Reshaping an antibody interface on a CutA protein

The target is a cation tolerance protein, CutA, from an unclassified member of Candidatus Omnitrophota; the sequence may be one domain of it. CutA proteins are small, widespread proteins first linked to copper tolerance in bacteria. The binder is an antibody Fv, one heavy and one light variable domain. Every structure and every shift in binding described here comes from computation, not from the bench. Residues are numbered sequentially along each chain as shown.

Target sequence: MQGVVVLTTAPDLKSANAIAKSLVTQKLAACVSVRSGFVSTYSWKGKIEKSNETVLLIKTLKKKFQGVKKAIRAMHPYELPEIIALPMVEVSKEYLSWMAEAVG

Starting design, heavy then light chain: VH: QVQLQESGPGLVKPSETLSLTCTVSGYSISNGQIWGWIRQPPGKGLEWIGSINGSGYSYYNPSLKTRVTISVDTSKNQFSLKLSSVTAADTAVYYCARQRKPSQPHGGNGDSPLDIWGQGTMVTVSS VL: QSALTQPPSASGSPGQSVTISCTGTSSVLGEYSYVSWYQQHPGKAPKLMIYETDERPSGVPDRFSGSKSGNTASLTVSGLQAEDEADYYCSSNPGVLTLVFGGGTKLTVL

Predicted structure:
Amino acid sequence: MQGVVVLTTAPDLKSANAIAKSLVTQKLAACVSVRSGFVSTYSWKGKIEKSNETVLLIKTLKKKFQGVKKAIRAMHPYELPEIIALPMVEVSKEYLSWMAEAVG
Amino acid sequence: QVQLQESGPGLVKPSETLSLTCTVSGYSISNGQIWGWIRQPPGKGLEWIGSINGSGYSYYNPSLKTRVTISVDTSKNQFSLKLSSVTAADTAVYYCARQRKPSQPHGGNGDSPLDIWGQGTMVTVSS
Amino acid sequence: QSALTQPPSASGSPGQSVTISCTGTSSVLGEYSYVSWYQQHPGKAPKLMIYETDERPSGVPDRFSGSKSGNTASLTVSGLQAEDEADYYCSSNPGVLTLVFGGGTKLTVL
């Protein structure tokens, strides 16, 4: 049983909170932490772009990733949003057990 | 191939609710795009009213937010507009449109163009 | 009043070029903002001509071009033709998925 943190960004807190609530309600995520105040700098068509974003840290199990991705794409305001998973290389046993029960 | 068609009463009495429906053909309303309502008073410019995604999550012009409800019916491939407490100032041509999501992967300030429009329906608010 | 300012009218002769401006504050039309342009003939729905400031949808001729410098976006129509006579609106997204339109420019082909 492997935990992951799935990262996505949203254009504002309203969109982020809607995604967070949907994922937890569907038992696709155990917890979603949301933080505004990020600036994303990226290349687009040969130019440097910047945007203000809200980051979502989605704590779940690796086996839930495809469901999380599908749910995000269904409601995300971007055509091609960032959706990446980071493995939990170390996690306390009790927290991992709680996550597994929450997404059960 | 994709077509949008507005329908609803052309005349609404003051203080009542304006109600319009947009029927989408040649494209599934739940295919991940955004669906918008725009109006244009006679001889004047365009005003965005609000938009809705296929999951029912809506976005409103702040100046109209307290009076506007947009909803989606995926089984009929339709979305609708209700504008409450209308006055003569709400007399306009009402358009529905498909609103594209920003293409940029981090597109918080990205463009959301209206790439397909209905032909518009005139709504007059009069006693 | 509109948060995007356009001249109320513009004109040119057949074959000439005309540029229509669209100006806003940094919160509406800033360094990292994008602009779309719409053409509207009398009695007709608007048609998207430019998106992402300088991209053309399929079917829009390359004599329509867009650009942006500072807080001003521009639509340039080169090789003017009679059918280009229409109203032109700019738009931007000052907040998430919110749209604002300019007041419109009536283009007359002389």

The site on the target combines three kinds of surface. A helix offers Lys14, Ser15 and Ala18, with Ala74 and Met75 on another helix. Strands present the aromatic rings of Tyr42 and Trp44 and the charged residues Glu49, Lys50 and Glu53. Loops add Pro11, Asp12, Lys45 and the stretch from His76 to Glu82. In the starting design, the third heavy-chain loop (CDR-H3) lies across the strands and the His76 to Glu82 loop, with heavy His106 making hydrogen bonds to Thr9 and Glu53. The second heavy-chain loop (CDR-H2) meets the helix at Lys14, and the light chain places Glu52 and Glu55 against Lys45.

The first candidate makes two changes: heavy serine 55 to threonine, in CDR-H2, and light glutamate 52 to aspartate, in CDR-L2. Computed binding stays level, so the working design remains the starting one. Heavy Ser55 has only slight contact with Ala74, whereas Thr55 packs against Ala74 and Met75. Light Glu52 forms a salt bridge with Lys45 that the shorter Asp52 does not keep. A small nonpolar gain may be offsetting a lost charge pair.

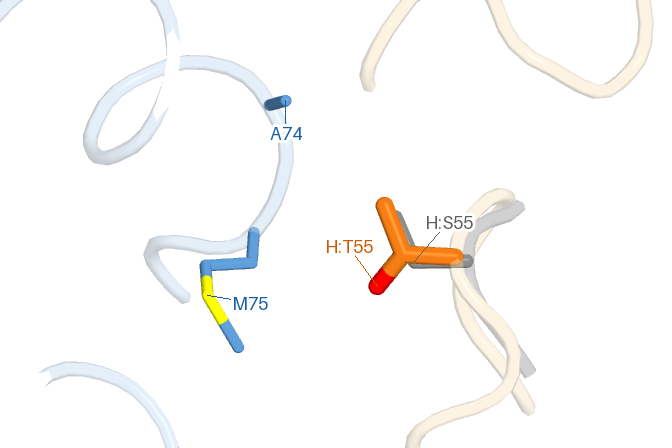
Heavy serine 55 to threonine, with the old side chain in gray, the new one in orange and target residues Ala74 and Met75 in blue. These views use one predicted model apiece and draw its polar contacts as dashes; the text counts only contacts that most of the models share.

The next candidate changes heavy tyrosine 57 to phenylalanine, in CDR-H2, and heavy serine 103 to arginine, in CDR-H3. It is predicted to stabilize the complex, and both changes enter the working design. Tyr57 packs on Lys14 and Ala18 and hydrogen-bonds to the backbone of Lys14; Phe57 keeps only the packing on Ala18. At 103, both serine and arginine pack on Trp44, though arginine brings a longer side chain. Light Asp54 also gains a salt bridge with Lys45. The larger Arg103 may help, but the pair was not separated.

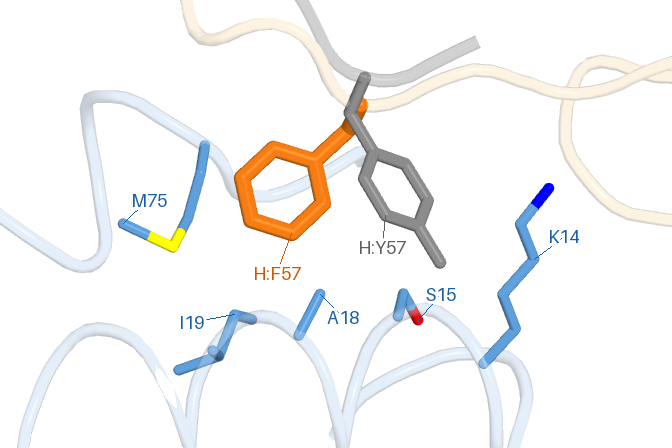
Heavy tyrosine 57 to phenylalanine, beside target residues Lys14, Ser15, Ala18, Ile19 and Met75.

Another candidate combines heavy glycine 107 to alanine, in CDR-H3, with light glutamate 55 to valine, in CDR-L2. It is expected to be a weaker binder, and neither change is kept. Gly107 sits close to Tyr42 and Tyr78 with little real contact, and Ala107 packs on Tyr78. Light Glu55 has a salt bridge with Lys45, while Val55 hardly meets that lysine. Losing a negative charge opposite a positive one is a plausible cause, though the alanine cannot be excluded.

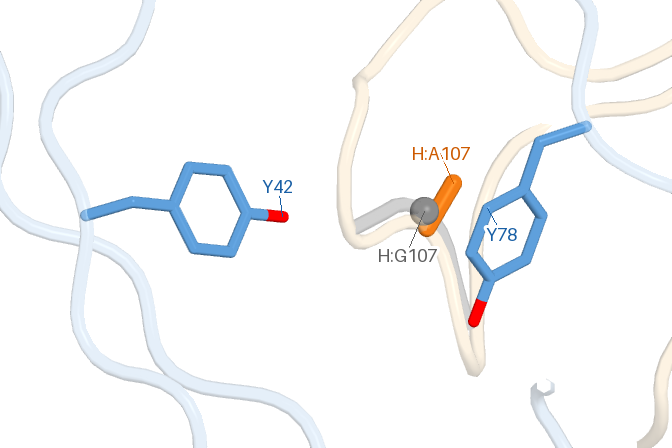
Heavy glycine 107 to alanine, beside target residues Tyr42 and Tyr78.

In this candidate a single change is made, heavy glycine 56 to tyrosine, in CDR-H2. Computed binding goes up, and Tyr56 joins the working design. Gly56 has no lasting contact with the target; Tyr56 packs on Met75. Nearby, heavy Tyr59 now packs on Asp12 and Lys14. Since nothing else was altered, the predicted gain belongs to this change, probably because a large aromatic side chain covers nonpolar surface that glycine leaves open.

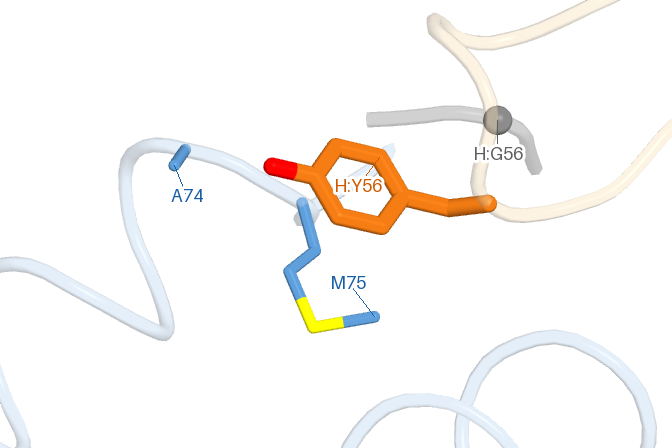
Heavy glycine 56 to tyrosine, beside target residues Ala74 and Met75.

Two CDR-H2 positions move together next: heavy asparagine 53 to leucine, and heavy phenylalanine 57 back to tyrosine. The candidate is expected to be a stronger binder, and both changes are carried forward. Asn53 hydrogen-bonds to the backbone of Met75, while Leu53 packs on Met75 and Pro77. Phe57 packs on Lys14, Ser15, Ala18 and Pro77; Tyr57 gives up Pro77 but adds a hydrogen bond to the backbone of Met75. Light Glu52 also gains a hydrogen bond to Trp44, and light Val96 packs on Pro77. Leucine suits this nonpolar patch, and tyrosine can supply the polar contact that asparagine gave up, but their shares in the result are unknown.

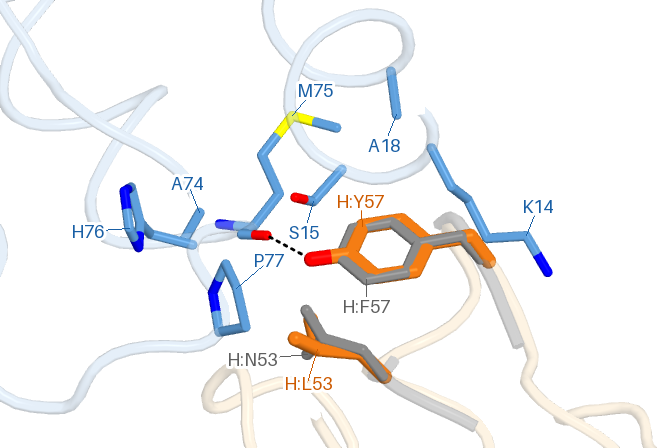
Heavy phenylalanine 57 to tyrosine and heavy asparagine 53 to leucine, beside target residues Lys14, Ser15, Ala18, Ala74, Met75, His76 and Pro77.

The following candidate alters two neighbors in CDR-H3, heavy arginine 103 to glycine and heavy glutamine 104 to proline. It is predicted to destabilize the complex, so the working design keeps Arg103 and Gln104. Arg103 packs on Trp44, a contact that nearly vanishes with Gly103. Pro104 still packs on Tyr42 and Trp44, as Gln104 does. Heavy Pro105 gains packing on Leu80, but light Glu52 loses its hydrogen bond to Trp44 and its backbone hydrogen bond to Lys45. The missing side chain at 103 is one likely reason, though proline's rigidity may also matter.

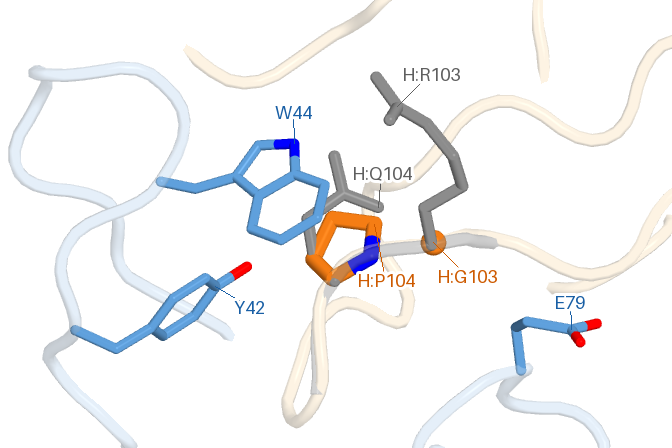
Heavy glutamine 104 to proline and heavy arginine 103 to glycine, beside target residues Tyr42, Trp44 and Glu79.

Heavy tyrosine 59 to glutamine, in CDR-H2, is paired here with heavy glutamine 104 to methionine, in CDR-H3. Computed binding goes down, and the working design is unchanged. Tyr59 hydrogen-bonds to Asp12 and packs on Asp12 and Lys14; Gln59 makes only faint contact with either. Met104 packs on Tyr42 and Trp44 just as Gln104 does. Heavy Tyr57 shifts its hydrogen bond from the backbone of Met75 to Asp12 and no longer packs on Ala18, while Leu53 loses Met75. Losing the aromatic ring at 59 may explain the drop, although the methionine was not tested alone.

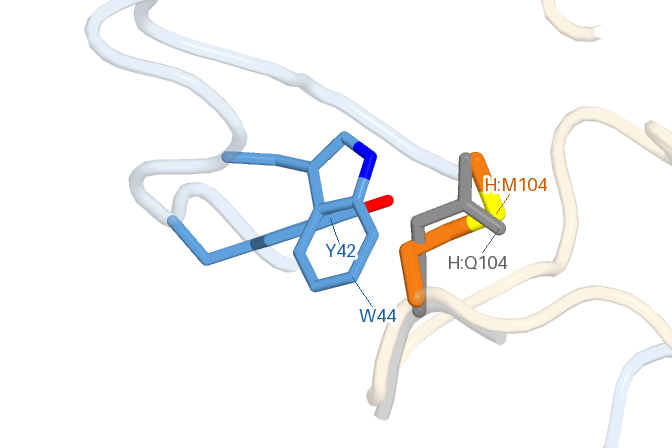
Heavy glutamine 104 to methionine, beside target residues Tyr42 and Trp44.

The next change stands alone: heavy leucine 53 to tryptophan, in CDR-H2. The candidate is expected to be a weaker binder, and Leu53 stays. Leu53 packs on both Met75 and Pro77. Trp53 packs on Met75 and hydrogen-bonds to its backbone, but loses Pro77, and light Glu52 loses its backbone hydrogen bond to Lys45. Tryptophan may simply be too bulky here, since its added hydrogen bond does not rescue the prediction.

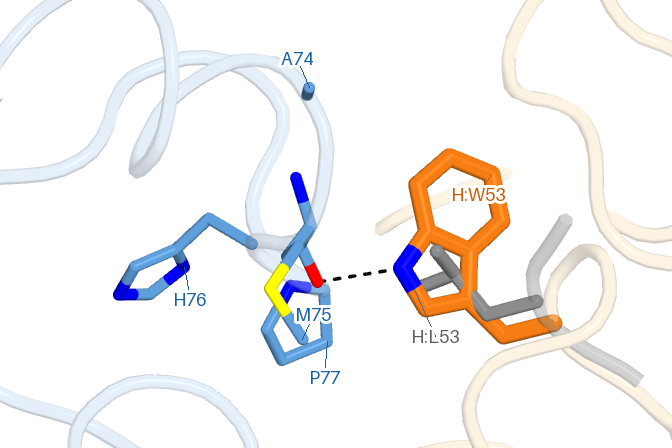
Heavy leucine 53 to tryptophan, beside target residues Ala74, Met75, His76 and Pro77.

A further candidate changes heavy tyrosine 56 to tryptophan, in CDR-H2, and light glutamate 52 to serine, in CDR-L2. Predicted binding is essentially unaltered, and the working design stands. Tyr56 packs on Met75, and Trp56 reaches Ala74 as well. Light Glu52 has a salt bridge and a backbone hydrogen bond with Lys45 and a hydrogen bond to Trp44; Ser52 holds none of them, and the light Asp54 salt bridge with Lys45 goes too. Heavy Pro102 gains packing on Tyr78. Wider aromatic contact may be compensating for lost charge pairing.

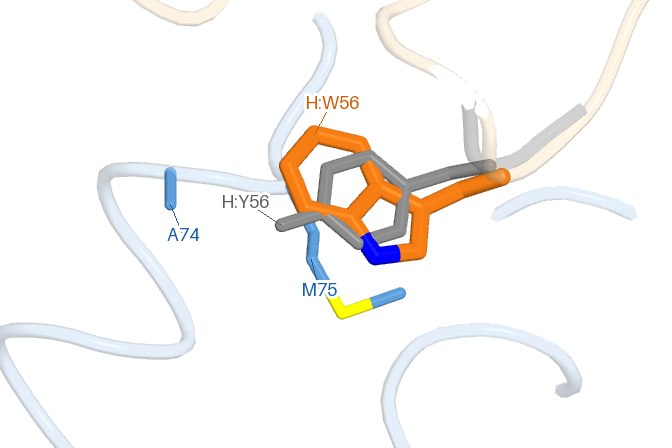
Heavy tyrosine 56 to tryptophan, beside target residues Ala74 and Met75.

Two CDR-H3 changes come next, heavy proline 102 to phenylalanine and heavy histidine 106 to tyrosine. The complex is predicted to be about as stable as before, and neither change is adopted. Pro102 pairs with Glu79 through backbone hydrogen bonding; Phe102 keeps this, extends it to Pro77, and packs on Pro77 and Tyr78. His106 hydrogen-bonds to Thr9 and Glu53, whereas Tyr106 hydrogen-bonds to Glu82 instead and still packs on Ser40, Tyr42 and Glu82. New nonpolar contact at 102 may balance the polar contacts lost at 106.

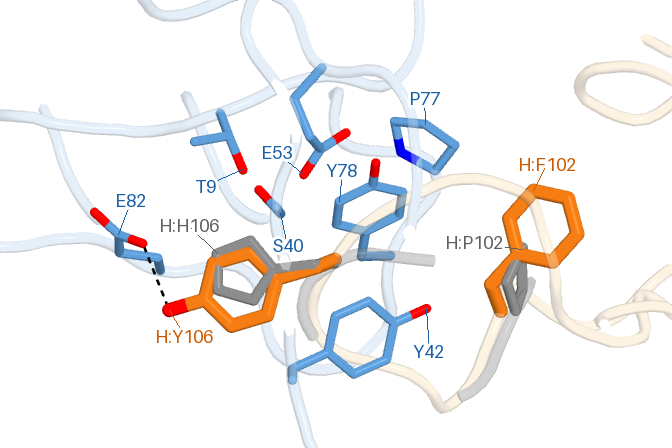
Heavy histidine 106 to tyrosine and heavy proline 102 to phenylalanine, beside target residues Thr9, Ser40, Tyr42, Glu53, Pro77, Tyr78 and Glu82.

In CDR-H3 again, a candidate turns heavy lysine 101 and heavy glutamine 104 both to leucine. It is predicted to destabilize the complex, and the working design keeps the original pair. Lys101 hydrogen-bonds to the backbone of His76 and packs on Pro77, Tyr78 and Glu79; Leu101 retains only the packing. Leu104 packs on Tyr42 and Trp44, as glutamine does, and adds Glu49. Elsewhere, heavy Arg103 now lies near the like-charged Lys45, and light Glu52 loses its hydrogen bonds to Trp44 and Lys45. Leucine cannot replace lysine's polar contact, which may be part of the cost.

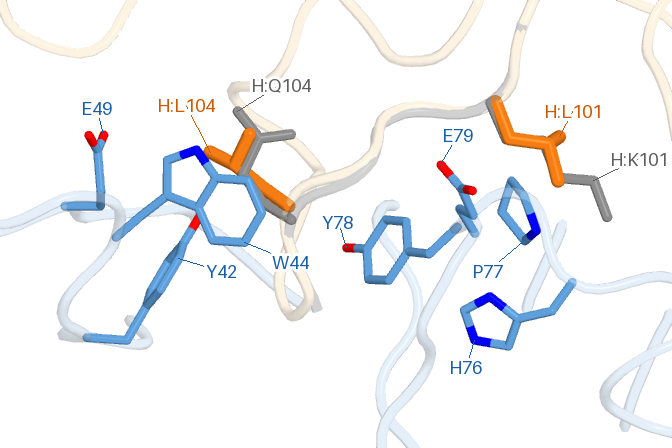
Heavy lysine 101 to leucine and heavy glutamine 104 to leucine, beside target residues Tyr42, Trp44, Glu49, His76, Pro77, Tyr78 and Glu79.

Heavy tyrosine 59 to serine, in CDR-H2, is tested by itself. Computed binding goes down, and Tyr59 remains. The tyrosine's hydrogen bond to Asp12 and its packing on Asp12 and Lys14 all disappear, as Ser59 has no steady contact with the target. Leu53 also loses Met75, while heavy Gln33 gains a hydrogen bond to Glu79. Serine is probably too small to fill the tyrosine's place.

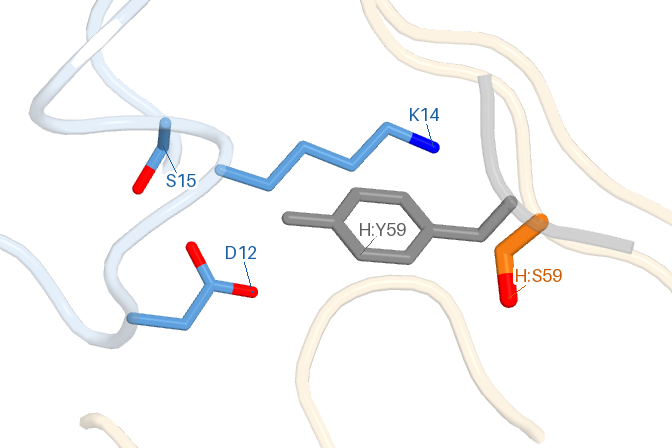
Heavy tyrosine 59 to serine, beside target residues Asp12, Lys14 and Ser15.

On the light chain, tyrosine 32 to aspartate, in CDR-L1, is the only change in the next candidate. Predicted binding does not move appreciably, and Tyr32 is retained. Tyr32 packs on Glu49 and Lys50, contacts that Asp32 largely gives up. Light Val96 trades Pro77 for Asp12, and light Glu52 loses its hydrogen bond to Trp44. The contacts alone would suggest a loss, so they do not explain the level result.

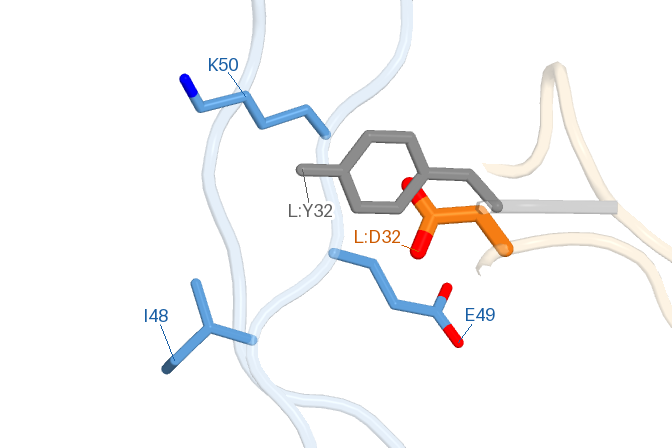
Light tyrosine 32 to aspartate, beside target residues Ile48, Glu49 and Lys50.

Arginine is introduced at two places in another candidate: heavy glycine 32, in CDR-H1, and light tyrosine 34, in CDR-L1. Computed binding is much the same, and the working design keeps glycine and tyrosine. Heavy Gly32 scarcely meets Ala74, while Arg32 packs on it. Light Tyr34 packs on and hydrogen-bonds to Glu49; Arg34 forms a salt bridge with it instead. One favorable contact with Glu49 seems to replace another, though heavy His106 also loses its backbone hydrogen bond to Tyr42.

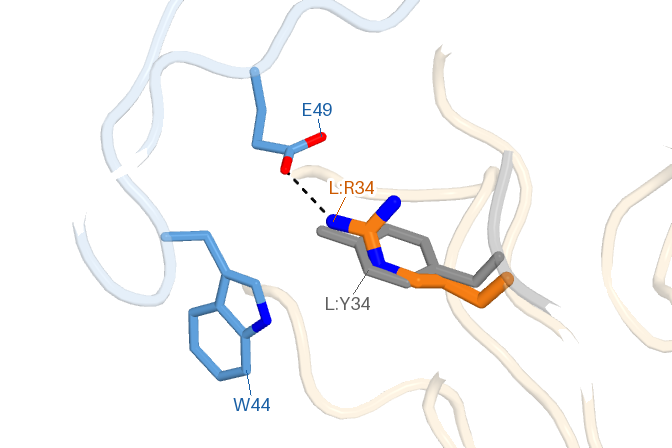
Light tyrosine 34 to arginine, beside target residues Trp44 and Glu49.

Heavy glycine 108 to serine, in CDR-H3, is again a lone change. The candidate is predicted to bind about as well as the working design, which therefore stays as it is. Gly108 makes a backbone hydrogen bond to Tyr78, and Ser108 preserves it. The serine also packs on Pro11 and hydrogen-bonds to the backbone of the target's Asn52. Against that, heavy Asn109 loses packing on Ser51, and light Glu52 loses its backbone hydrogen bond to Lys45. These small gains and losses may cancel.

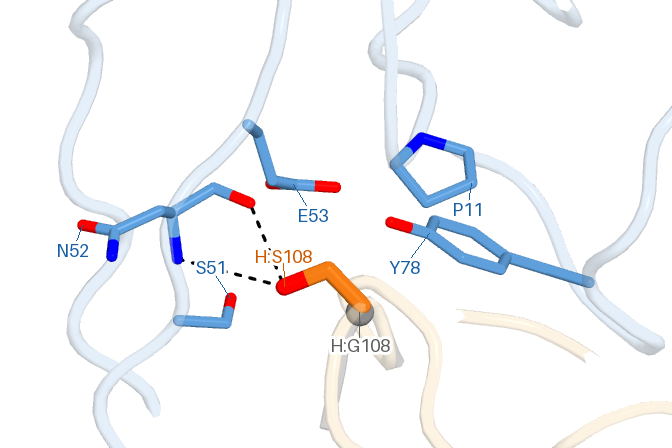
Heavy glycine 108 to serine, beside target residues Pro11, Ser51, Asn52, Glu53 and Tyr78.

The best design overall is the one that gained Leu53 and Tyr57 together. It differs from the start at three heavy-chain positions, Leu53, Tyr56 and Arg103, since position 57 has returned to tyrosine. Its computed binding is far better than that of the starting design, and the model is confident in its interface.

Final design, heavy then light chain: VH: QVQLQESGPGLVKPSETLSLTCTVSGYSISNGQIWGWIRQPPGKGLEWIGSILGSYYSYYNPSLKTRVTISVDTSKNQFSLKLSSVTAADTAVYYCARQRKPRQPHGGNGDSPLDIWGQGTMVTVSS VL: QSALTQPPSASGSPGQSVTISCTGTSSVLGEYSYVSWYQQHPGKAPKLMIYETDERPSGVPDRFSGSKSGNTASLTVSGLQAEDEADYYCSSNPGVLTLVFGGGTKLTVL

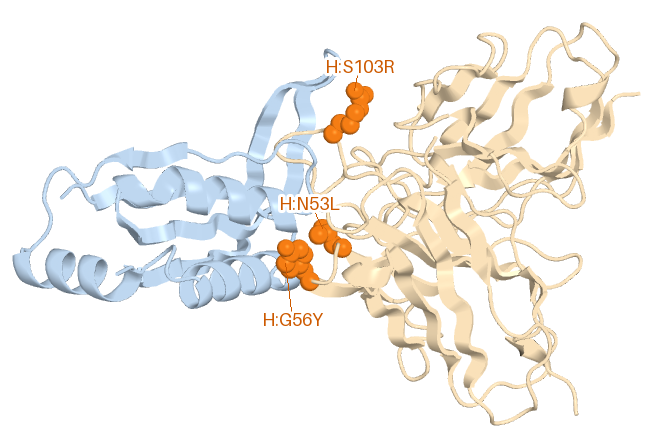
The whole final complex, with the target in pale blue, the binder in pale orange and the side chains that differ from the start as orange spheres.

What this target wants, as far as the predictions show, is a fitted CDR-H2 against its helices and a CDR-H3 with both polar and nonpolar contacts. The clearest evidence is at heavy 56 and 59. Tyrosine at 56 is favored over glycine, and tryptophan there may also serve. Tyrosine at 59 is favored over serine, and glutamine fared worse in a paired change; a small or nonaromatic residue there is best avoided. At heavy 53, a medium-sized nonpolar side chain such as leucine suits Met75 and Pro77, while tryptophan is disfavored. At heavy 57 an aromatic side chain fits, but whether tyrosine truly beats phenylalanine is unsettled.

In CDR-H3, the predictions favor keeping Lys101 for the His76 backbone, and Arg103 and Gln104 beside Trp44. Proline, methionine and leucine at 104 all appeared in weaker candidates despite keeping their packing, but always with a second change. His106 makes many contacts, yet tyrosine was tolerated alongside Phe102. On the light chain, acidic residues suit Lys45: losing Glu55 coincided with weaker predicted binding, while replacements of Glu52 came in paired changes that left it level. Light position 32 appears tolerant. The broader lesson is to fill the nonpolar patch around Met75 with side chains of the right size, and to keep polar partners where the target offers backbone or charge.